Interviewer: An exposed phenylalanine, ringed by polar and charged side chains, marks the site on this Neisseria phage tail protein.

The target sequence is: MEKPAALREAIQAALPEFKTDPDRLRIYVDGGEIEPARGTLSHKTAYTLNLFAQEIAKDKLTRLNIAIIHWLQRNQPDILNPGTNGNKAYTFEAEPLTSDVWDVLIQLKLTENILVRMDDKGRLNIKTKAEPQYDLEDVLGQYAAALGVPNDNQIGG

The starting minibinder, our initial template, is: MKKIKLKKGKDGYKSEDGKLIVPLSPDSVKAQMIMKARKALREAGYTFKSVDVEFDEDGDLVVFIN

Backbone model:
């Protein structure tokens, strides 16, 4: 699973306090499903990513969500489409510790499509498939600069 | 590191003296349990740098405090 580490890096770039104190941003993958198919070794991994931001300043909550949403544009765009029942793929819980400091748990339903092919030498070529891209590249570049994150943040190929 | 065992009950995990109560978490067991444990510990007057949790073989909650 490549997306958990990539999203951590994107958040740490946008909110450097989590780079200075990495233990304040805890990441858990709880449960998951492997969706295999007959006739191929390619498969889909589906899981819930738990992002636990500890002791985040209240005025940083929106920046945290913006950094995540920016990363999702290229890396999990289906999560951004409204679902029939208010799509539960991006949720949060928050506990105020003080008037200005919170613990926040964000849950993201992520997928990774694993492509498996045999090369000309009989070796397995295994890679994560890149998610579909939508027409936002110029705007995403401007947002990346404003957030202080890399513009080239897409996982896979 | 401090270690506190909390017995699983109907309404949550309770310490033997009853002073620490951590609510149940139906969906995301570990991450939600850490967040709930941190809140419960702060309300009980603990200070800490980090909190972790594990479930033992009886299903009770073990809280690790650093």
């Amino acid at each position: 699973m490549e997306k958990p580490a990539a999203l951590r890096e994107a958040i740490q770039a946008a909110l450097p306090e989590f780079k200075t104190d990495p233990d304040r941003l805890r990441i858990y993958v709880d449960g998951g499903e492997i969706e295999p198919a007959r006739g191929t070794l390619s498969h889909k991994t589906a899981y819930t990513l738990n992002l636990f931001a500890q002791e985040i300043a209240k005025d940083k909550l929106t920046r945290l969500n913006i950094a995540i949403i920016h990363w999702l544009q290229r890396n999990q765009p289906d999560i951004l489409n409204p679902g029939t029942n208010g799509n539960k793929a991006y949720t949060f819980e928050a506990e105020p510790l003080t008037s200005d400091v919170w613990d926040v748990l964000i849950q993201l339903k992520l997928t990774e499509n694993i492509l498996v092919r045999m090369d000309d030498k009989g070796r397995l070529n295994i890679k994560t498939k890149a998610e579909p891209q939508y027409d936002l590249e110029d705007v995403l570049g401007q947002y990346a600069a404003a957030l202080g994150v890399p513009n080239d943040n897409q996982i896979g190929g | 590191m401090k270690k506190i065992k909390l017995k699983k009950g109907k309404d949550g995990y309770k310490s033997e003296d009853g002073k620490l109560i951590v609510p149940l978490s139906p969906d995301s067991v570990k991450a939600q349990m850490i967040m709930k444990a941190r809140k419960a510990l702060r309300e009980a007057g603990y200070t800490f740098k980090s909190v972790d949790v594990e479930f033992d073989e009886d299903g009770d909650l073990v809280v690790f405090i650093n």

How do they meet?

Designer: A binder helix lies across the target's strands, with its Ile34, Met35 and Arg38 around that phenylalanine, Phe52. Every structure and binding effect here is computed rather than measured, and may be mistaken.

Interviewer: Judge the D52E mutant, on the binder's second strand: does binding drop?

Designer: No, it is predicted to hold steady. Aspartate and the longer glutamate both form a salt bridge with target Arg26. The template keeps Asp52.

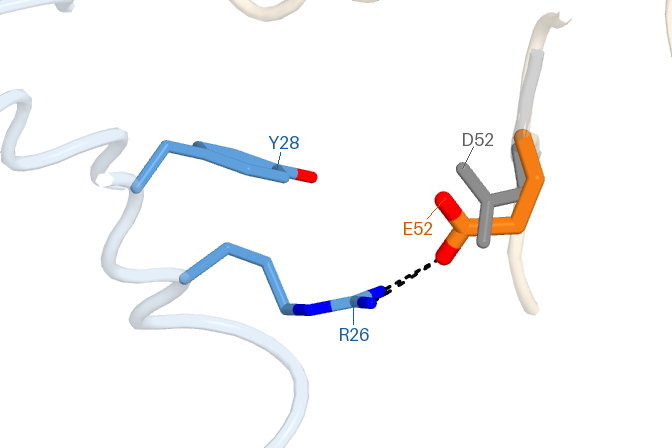
D52E beside target Arg26 and Tyr28, with the old side chain gray, the new one orange and target residues blue. Throughout, dashed lines are the polar contacts of just the one model drawn; only those that persist from model to model count as bonds in the text.

Interviewer: What verdict would you give S28N, in a binder loop?

Designer: Neutral; predicted binding is flat. Neither serine nor asparagine touches the target consistently, and Ser28 stays.

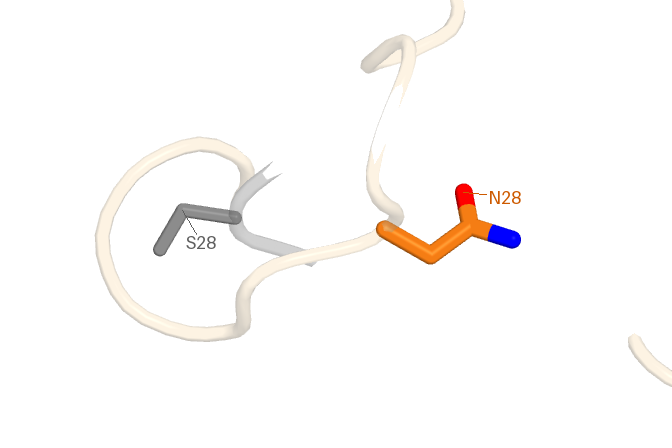
S28N, with the old binder laid onto the new pose and no target residue nearby.

Interviewer: Does binding survive A31H, in the helix, together with D52Y?

Designer: No, it is predicted to weaken. Ala31 nestles against target Tyr28, Asn50 and Leu105, while Asp52 pairs with Arg26. The mutant cannot be placed reliably, so crowding and lost charge are both only possibilities.

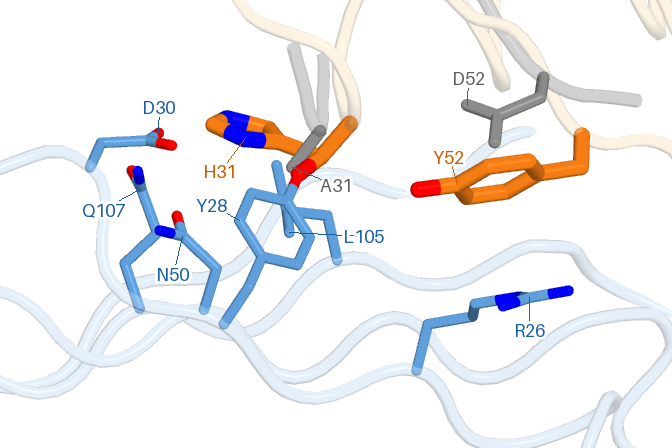
A31H and D52Y, with target Arg26, Tyr28, Asn50 and Leu105.

Interviewer: Tell me if A31R alone compromises binding.

Designer: Yes, modelled binding is compromised, again without a dependable pose. Alanine's niche probably has too little room for arginine or histidine.

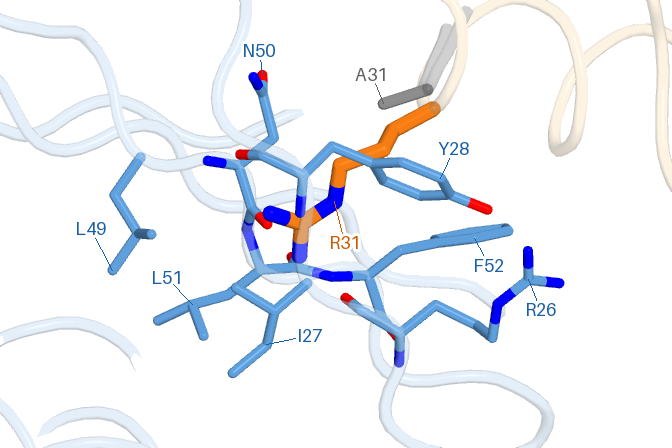
A31R laid onto the template's pose, near target Tyr28, Asn50 and Phe52.

Interviewer: Can S28Q with the helix mutation I34L be regarded as beneficial?

Designer: No, the pair is predicted to be inconsequential and is not kept. Gln28 finds no lasting partner. Ile34 touches target Tyr28 and Phe52, whereas Leu34 here touches only Phe52. Elsewhere, the binder gains packing against target Asp30 and Val104 but loses contacts with Asn50 and Arg26.

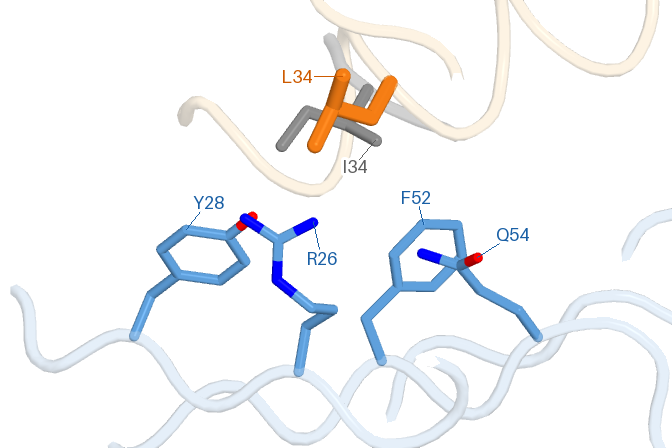
I34L, with target Tyr28 and Phe52.

Interviewer: Would swapping the template for the M33I mutant improve our hit?

Designer: Yes, a predicted improvement, and it becomes the template. The contacts don't explain it: neither residue at this helix position steadily touches the target, and Asp52's bridge to target Arg26 disappears.

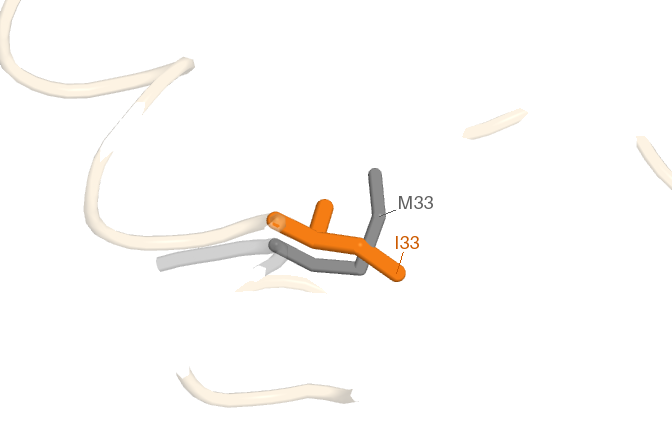
M33I, with no target residue close enough to draw.

Interviewer: Judge V29P, in the loop just before the helix: does binding drop?

Designer: Yes, in the prediction it drops. Valine grazes target Asp30, Asn50 and Gln107; proline grazes Asp30 and Gln107, and binder Lys36 gains a bridge to Glu93. These shifts offer no clear cause.

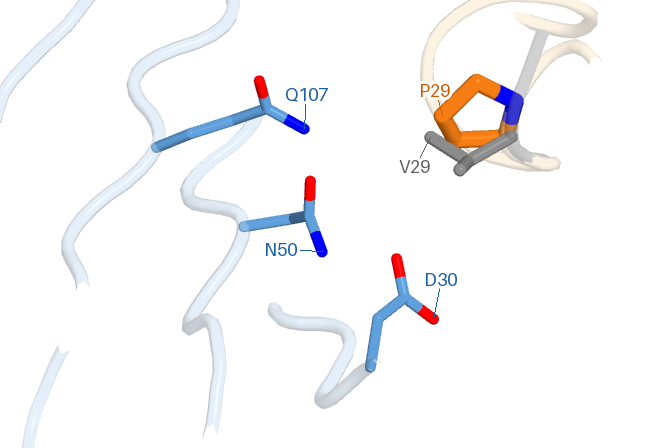
V29P, with target Asp30, Asn50 and Gln107.

Interviewer: What is your verdict on Q32G with M35F, both in the helix?

Designer: Unfavourable; expected binding falls sharply, with no trustworthy pose. Gln32 hydrogen-bonds to target Glu93, and Met35 lies among Phe52, Glu93, Glu95, Asp103 and Leu105. Glycine may loosen the helix, and a rigid ring may not fit where flexible methionine does.

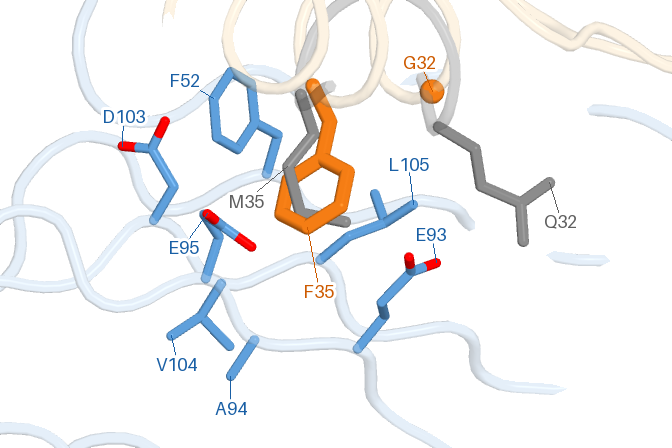
Q32G and M35F, with target Phe52, Glu93, Glu95 and Leu105.

Interviewer: Does binding survive I34V plus M35A intact?

Designer: No, it is predicted to weaken greatly, and the placement becomes uncertain. Shortening both side chains plausibly strips hydrophobic cover from target Tyr28, Phe52 and Leu105.

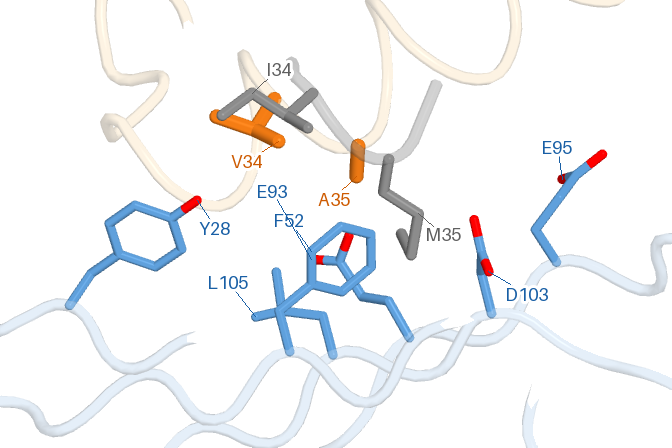
I34V and M35A, with target Tyr28, Phe52 and Leu105.

Interviewer: Tell me if Q32L compromises binding.

Designer: Yes, computed binding suffers. Leucine rests against target Glu93 and Leu105 but cannot make glutamine's hydrogen bond to Glu93, suggesting that a polar partner matters. Binder Ala31 also loses target Asn50, and Ile34 loses Tyr28, despite new packing elsewhere.

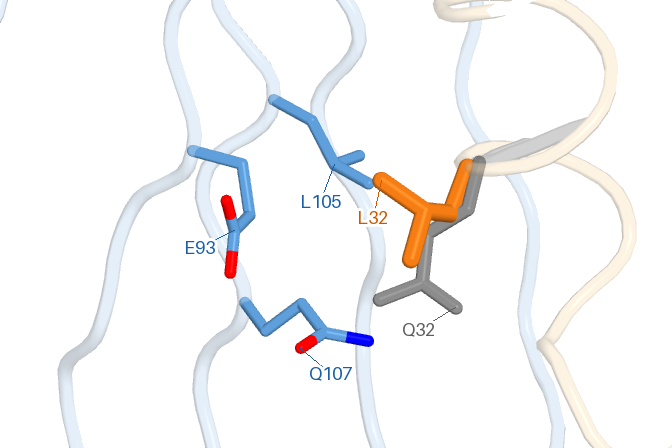
Q32L, with target Glu93, Leu105 and Gln107.

Interviewer: Can I34A with M35I be considered beneficial?

Designer: No, it is predicted to be highly detrimental, and no reliable pose emerges. Alanine probably falls short of target Tyr28 and Phe52, while branched isoleucine lacks methionine's reach. Either could be responsible.

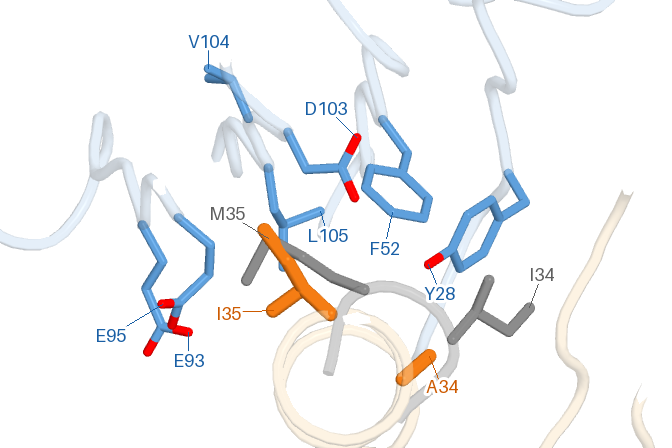
I34A and M35I, with target Tyr28, Phe52 and Leu105.

Interviewer: Would adopting R38K and R42K, further along the helix, improve our hit?

Designer: No, a predicted setback. Lys38 keeps the bonds to target Gln54 and Asp103 but no longer leans on Phe52. Lys42 stays against Leu97 and hydrogen-bonds to its backbone. Both lose their bridges to Glu55, so arginine's broad, flat tip seems to offer more than charge.

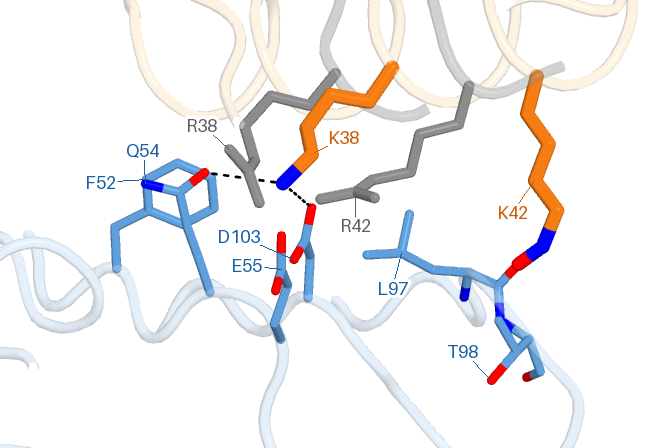
R38K and R42K, with target Phe52, Gln54, Glu55, Leu97 and Asp103.

Interviewer: Judge M35I with R38F: does binding drop?

Designer: Yes, predicted binding drops steeply, leaving the pose unresolved. Phenylalanine cannot replace Arg38's bridges to target Glu55 and Asp103, and isoleucine may fill Met35's space poorly. Their effects can't be separated.

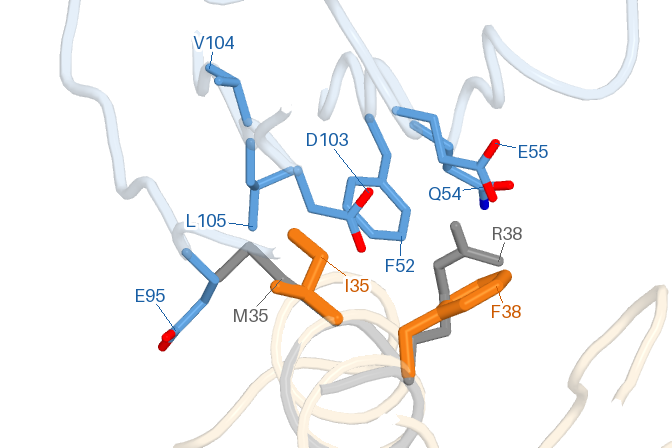
M35I and R38F laid onto the template's pose, with target Phe52, Glu55 and Asp103.

Interviewer: What verdict would you give I34L by itself?

Designer: Favourable; predicted binding goes up, and the template takes it. Like isoleucine, leucine now touches both target Tyr28 and Phe52, and Asp52 regains its bridge to Arg26. Leucine may suit the helix better, but context seems to matter, since it was neutral alongside S28Q and before M33I.

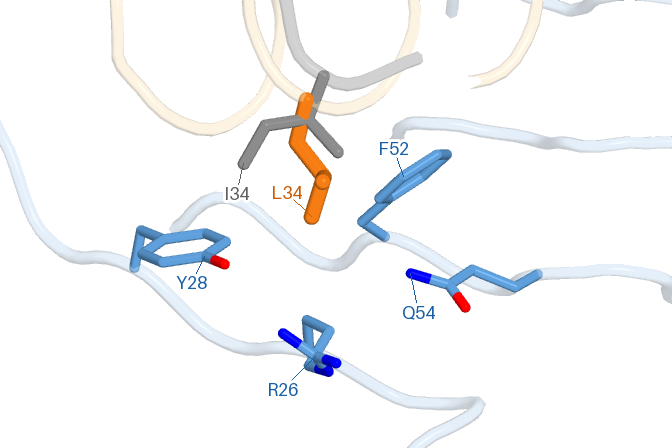
I34L, with target Arg26, Tyr28, Phe52 and Gln54.

Interviewer: Does binding survive V29P combined with Q32R?

Designer: Yes, and it is predicted to improve, so both join the template. Glutamine's hydrogen bond to target Glu93 gives way to an arginine salt bridge, plus a hydrogen bond to Gln107. Pro29 only brushes the surface where valine rested on Asp30, and binder Lys36 gains a bridge to Glu95. Arginine is a plausible driver, given proline's earlier result, but no mutant isolates it.

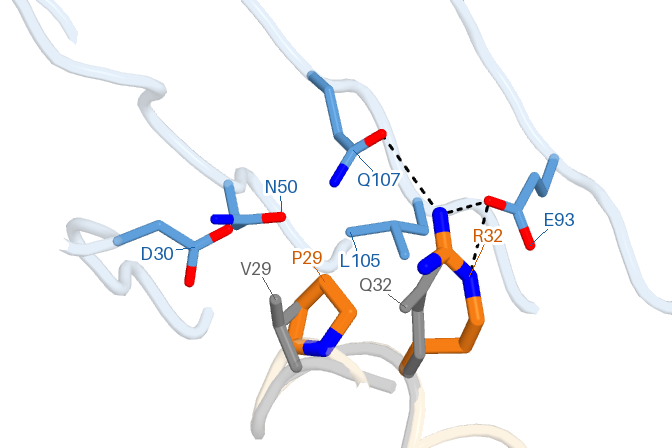
V29P and Q32R, with target Asp30, Glu93 and Gln107.

Interviewer: Tell me if S50D, on the second strand, compromises binding.

Designer: Yes, severely, according to the prediction. Serine just grazes target Arg26, and aspartate makes no stable contact. Binder Arg42 loses its bridge to Glu55 and Met35 loses Ala94, although binder Phe48 gains packing. Extra negative charge near an acidic site may hurt, but the contacts hardly explain so large a fall.

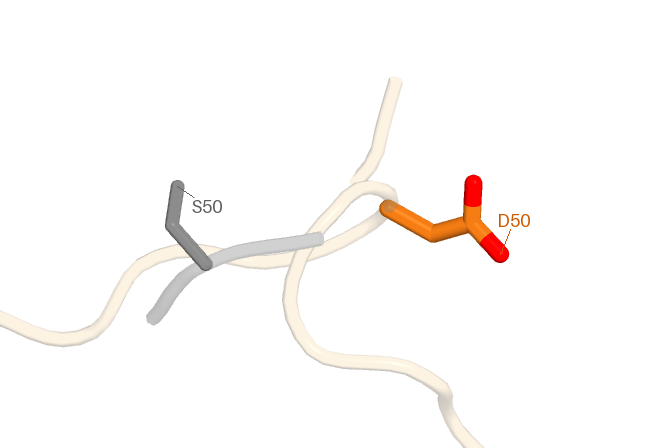
S50D, with the old binder laid onto the new pose and no target residue nearby.

Interviewer: Can F64L, on the third strand, be regarded as beneficial?

Designer: No, it is inconsequential for modelled binding. Neither side chain steadily engages the target, and Phe64 stays.

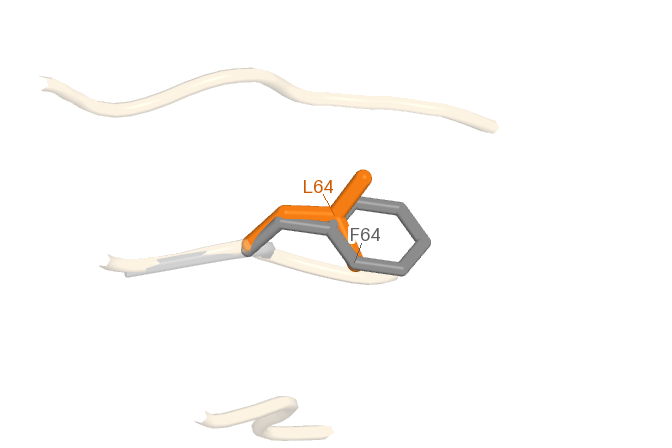
F64L, with no target residue close enough to draw.

Interviewer: Would swapping the template for the helix mutant K36Y improve our hit?

Designer: No, it's predicted to be a lateral change, so Lys36 stays. Tyrosine gives up the bridge to target Glu95 and merely skims Glu93. That bridge appears dispensable, perhaps because binder Lys39 also pairs with Glu95.

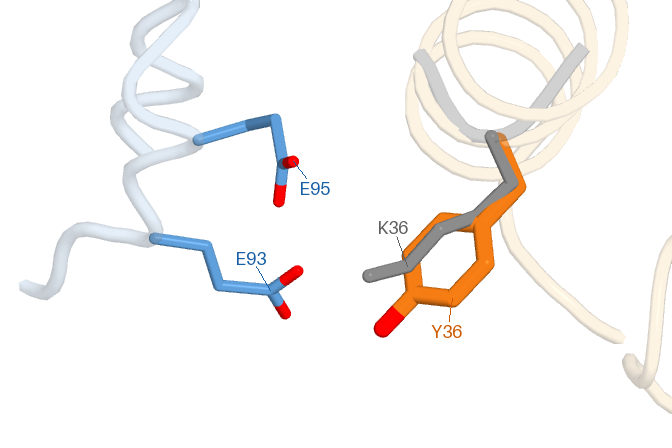
K36Y, with target Glu93 and Glu95.

Interviewer: Which design comes out best overall?

Designer: The one carrying V29P, Q32R, M33I and I34L. It is predicted to bind far better than the start, with a confidently modelled interface.

Its sequence is: MKKIKLKKGKDGYKSEDGKLIVPLSPDSPKARILMKARKALREAGYTFKSVDVEFDEDGDLVVFIN

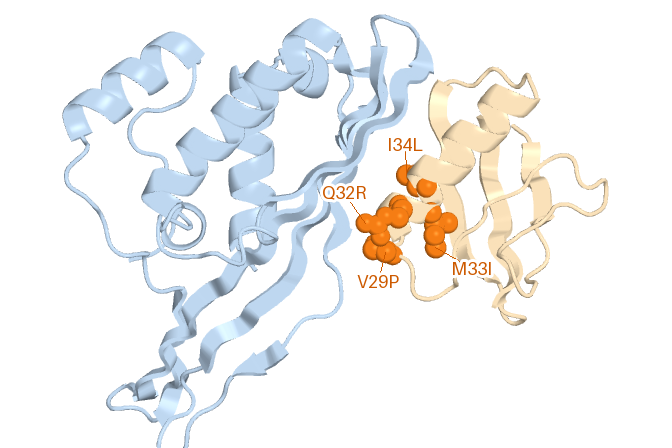
The final complex, with the target pale blue, the binder pale orange and side chains that differ from the start as orange spheres.

Interviewer: So what does this target want from a binder?

Designer: The predictions favour a helix with a hydrophobic centre and a positive rim. In the centre, small Ala31, Leu34 and flexible Met35 cover target Tyr28, Phe52 and Leu105. Around them, binder Arg32 pairs with target Glu93, Arg38 with Glu55 and Asp103, Lys39 with Glu95, and Arg42 with Glu55. An acid at binder position 52 can meet target Arg26, and Ile33 helps without steady contact.

They disfavour bulk at binder position 31, leucine at 32, lysines replacing Arg38 and Arg42 together, and aspartate at 50. Pro29 fares well only in the mutant that also carries Arg32. Every mutant replacing Met35 fares far worse, though each has a second mutation, so keeping methionine is the cautious reading.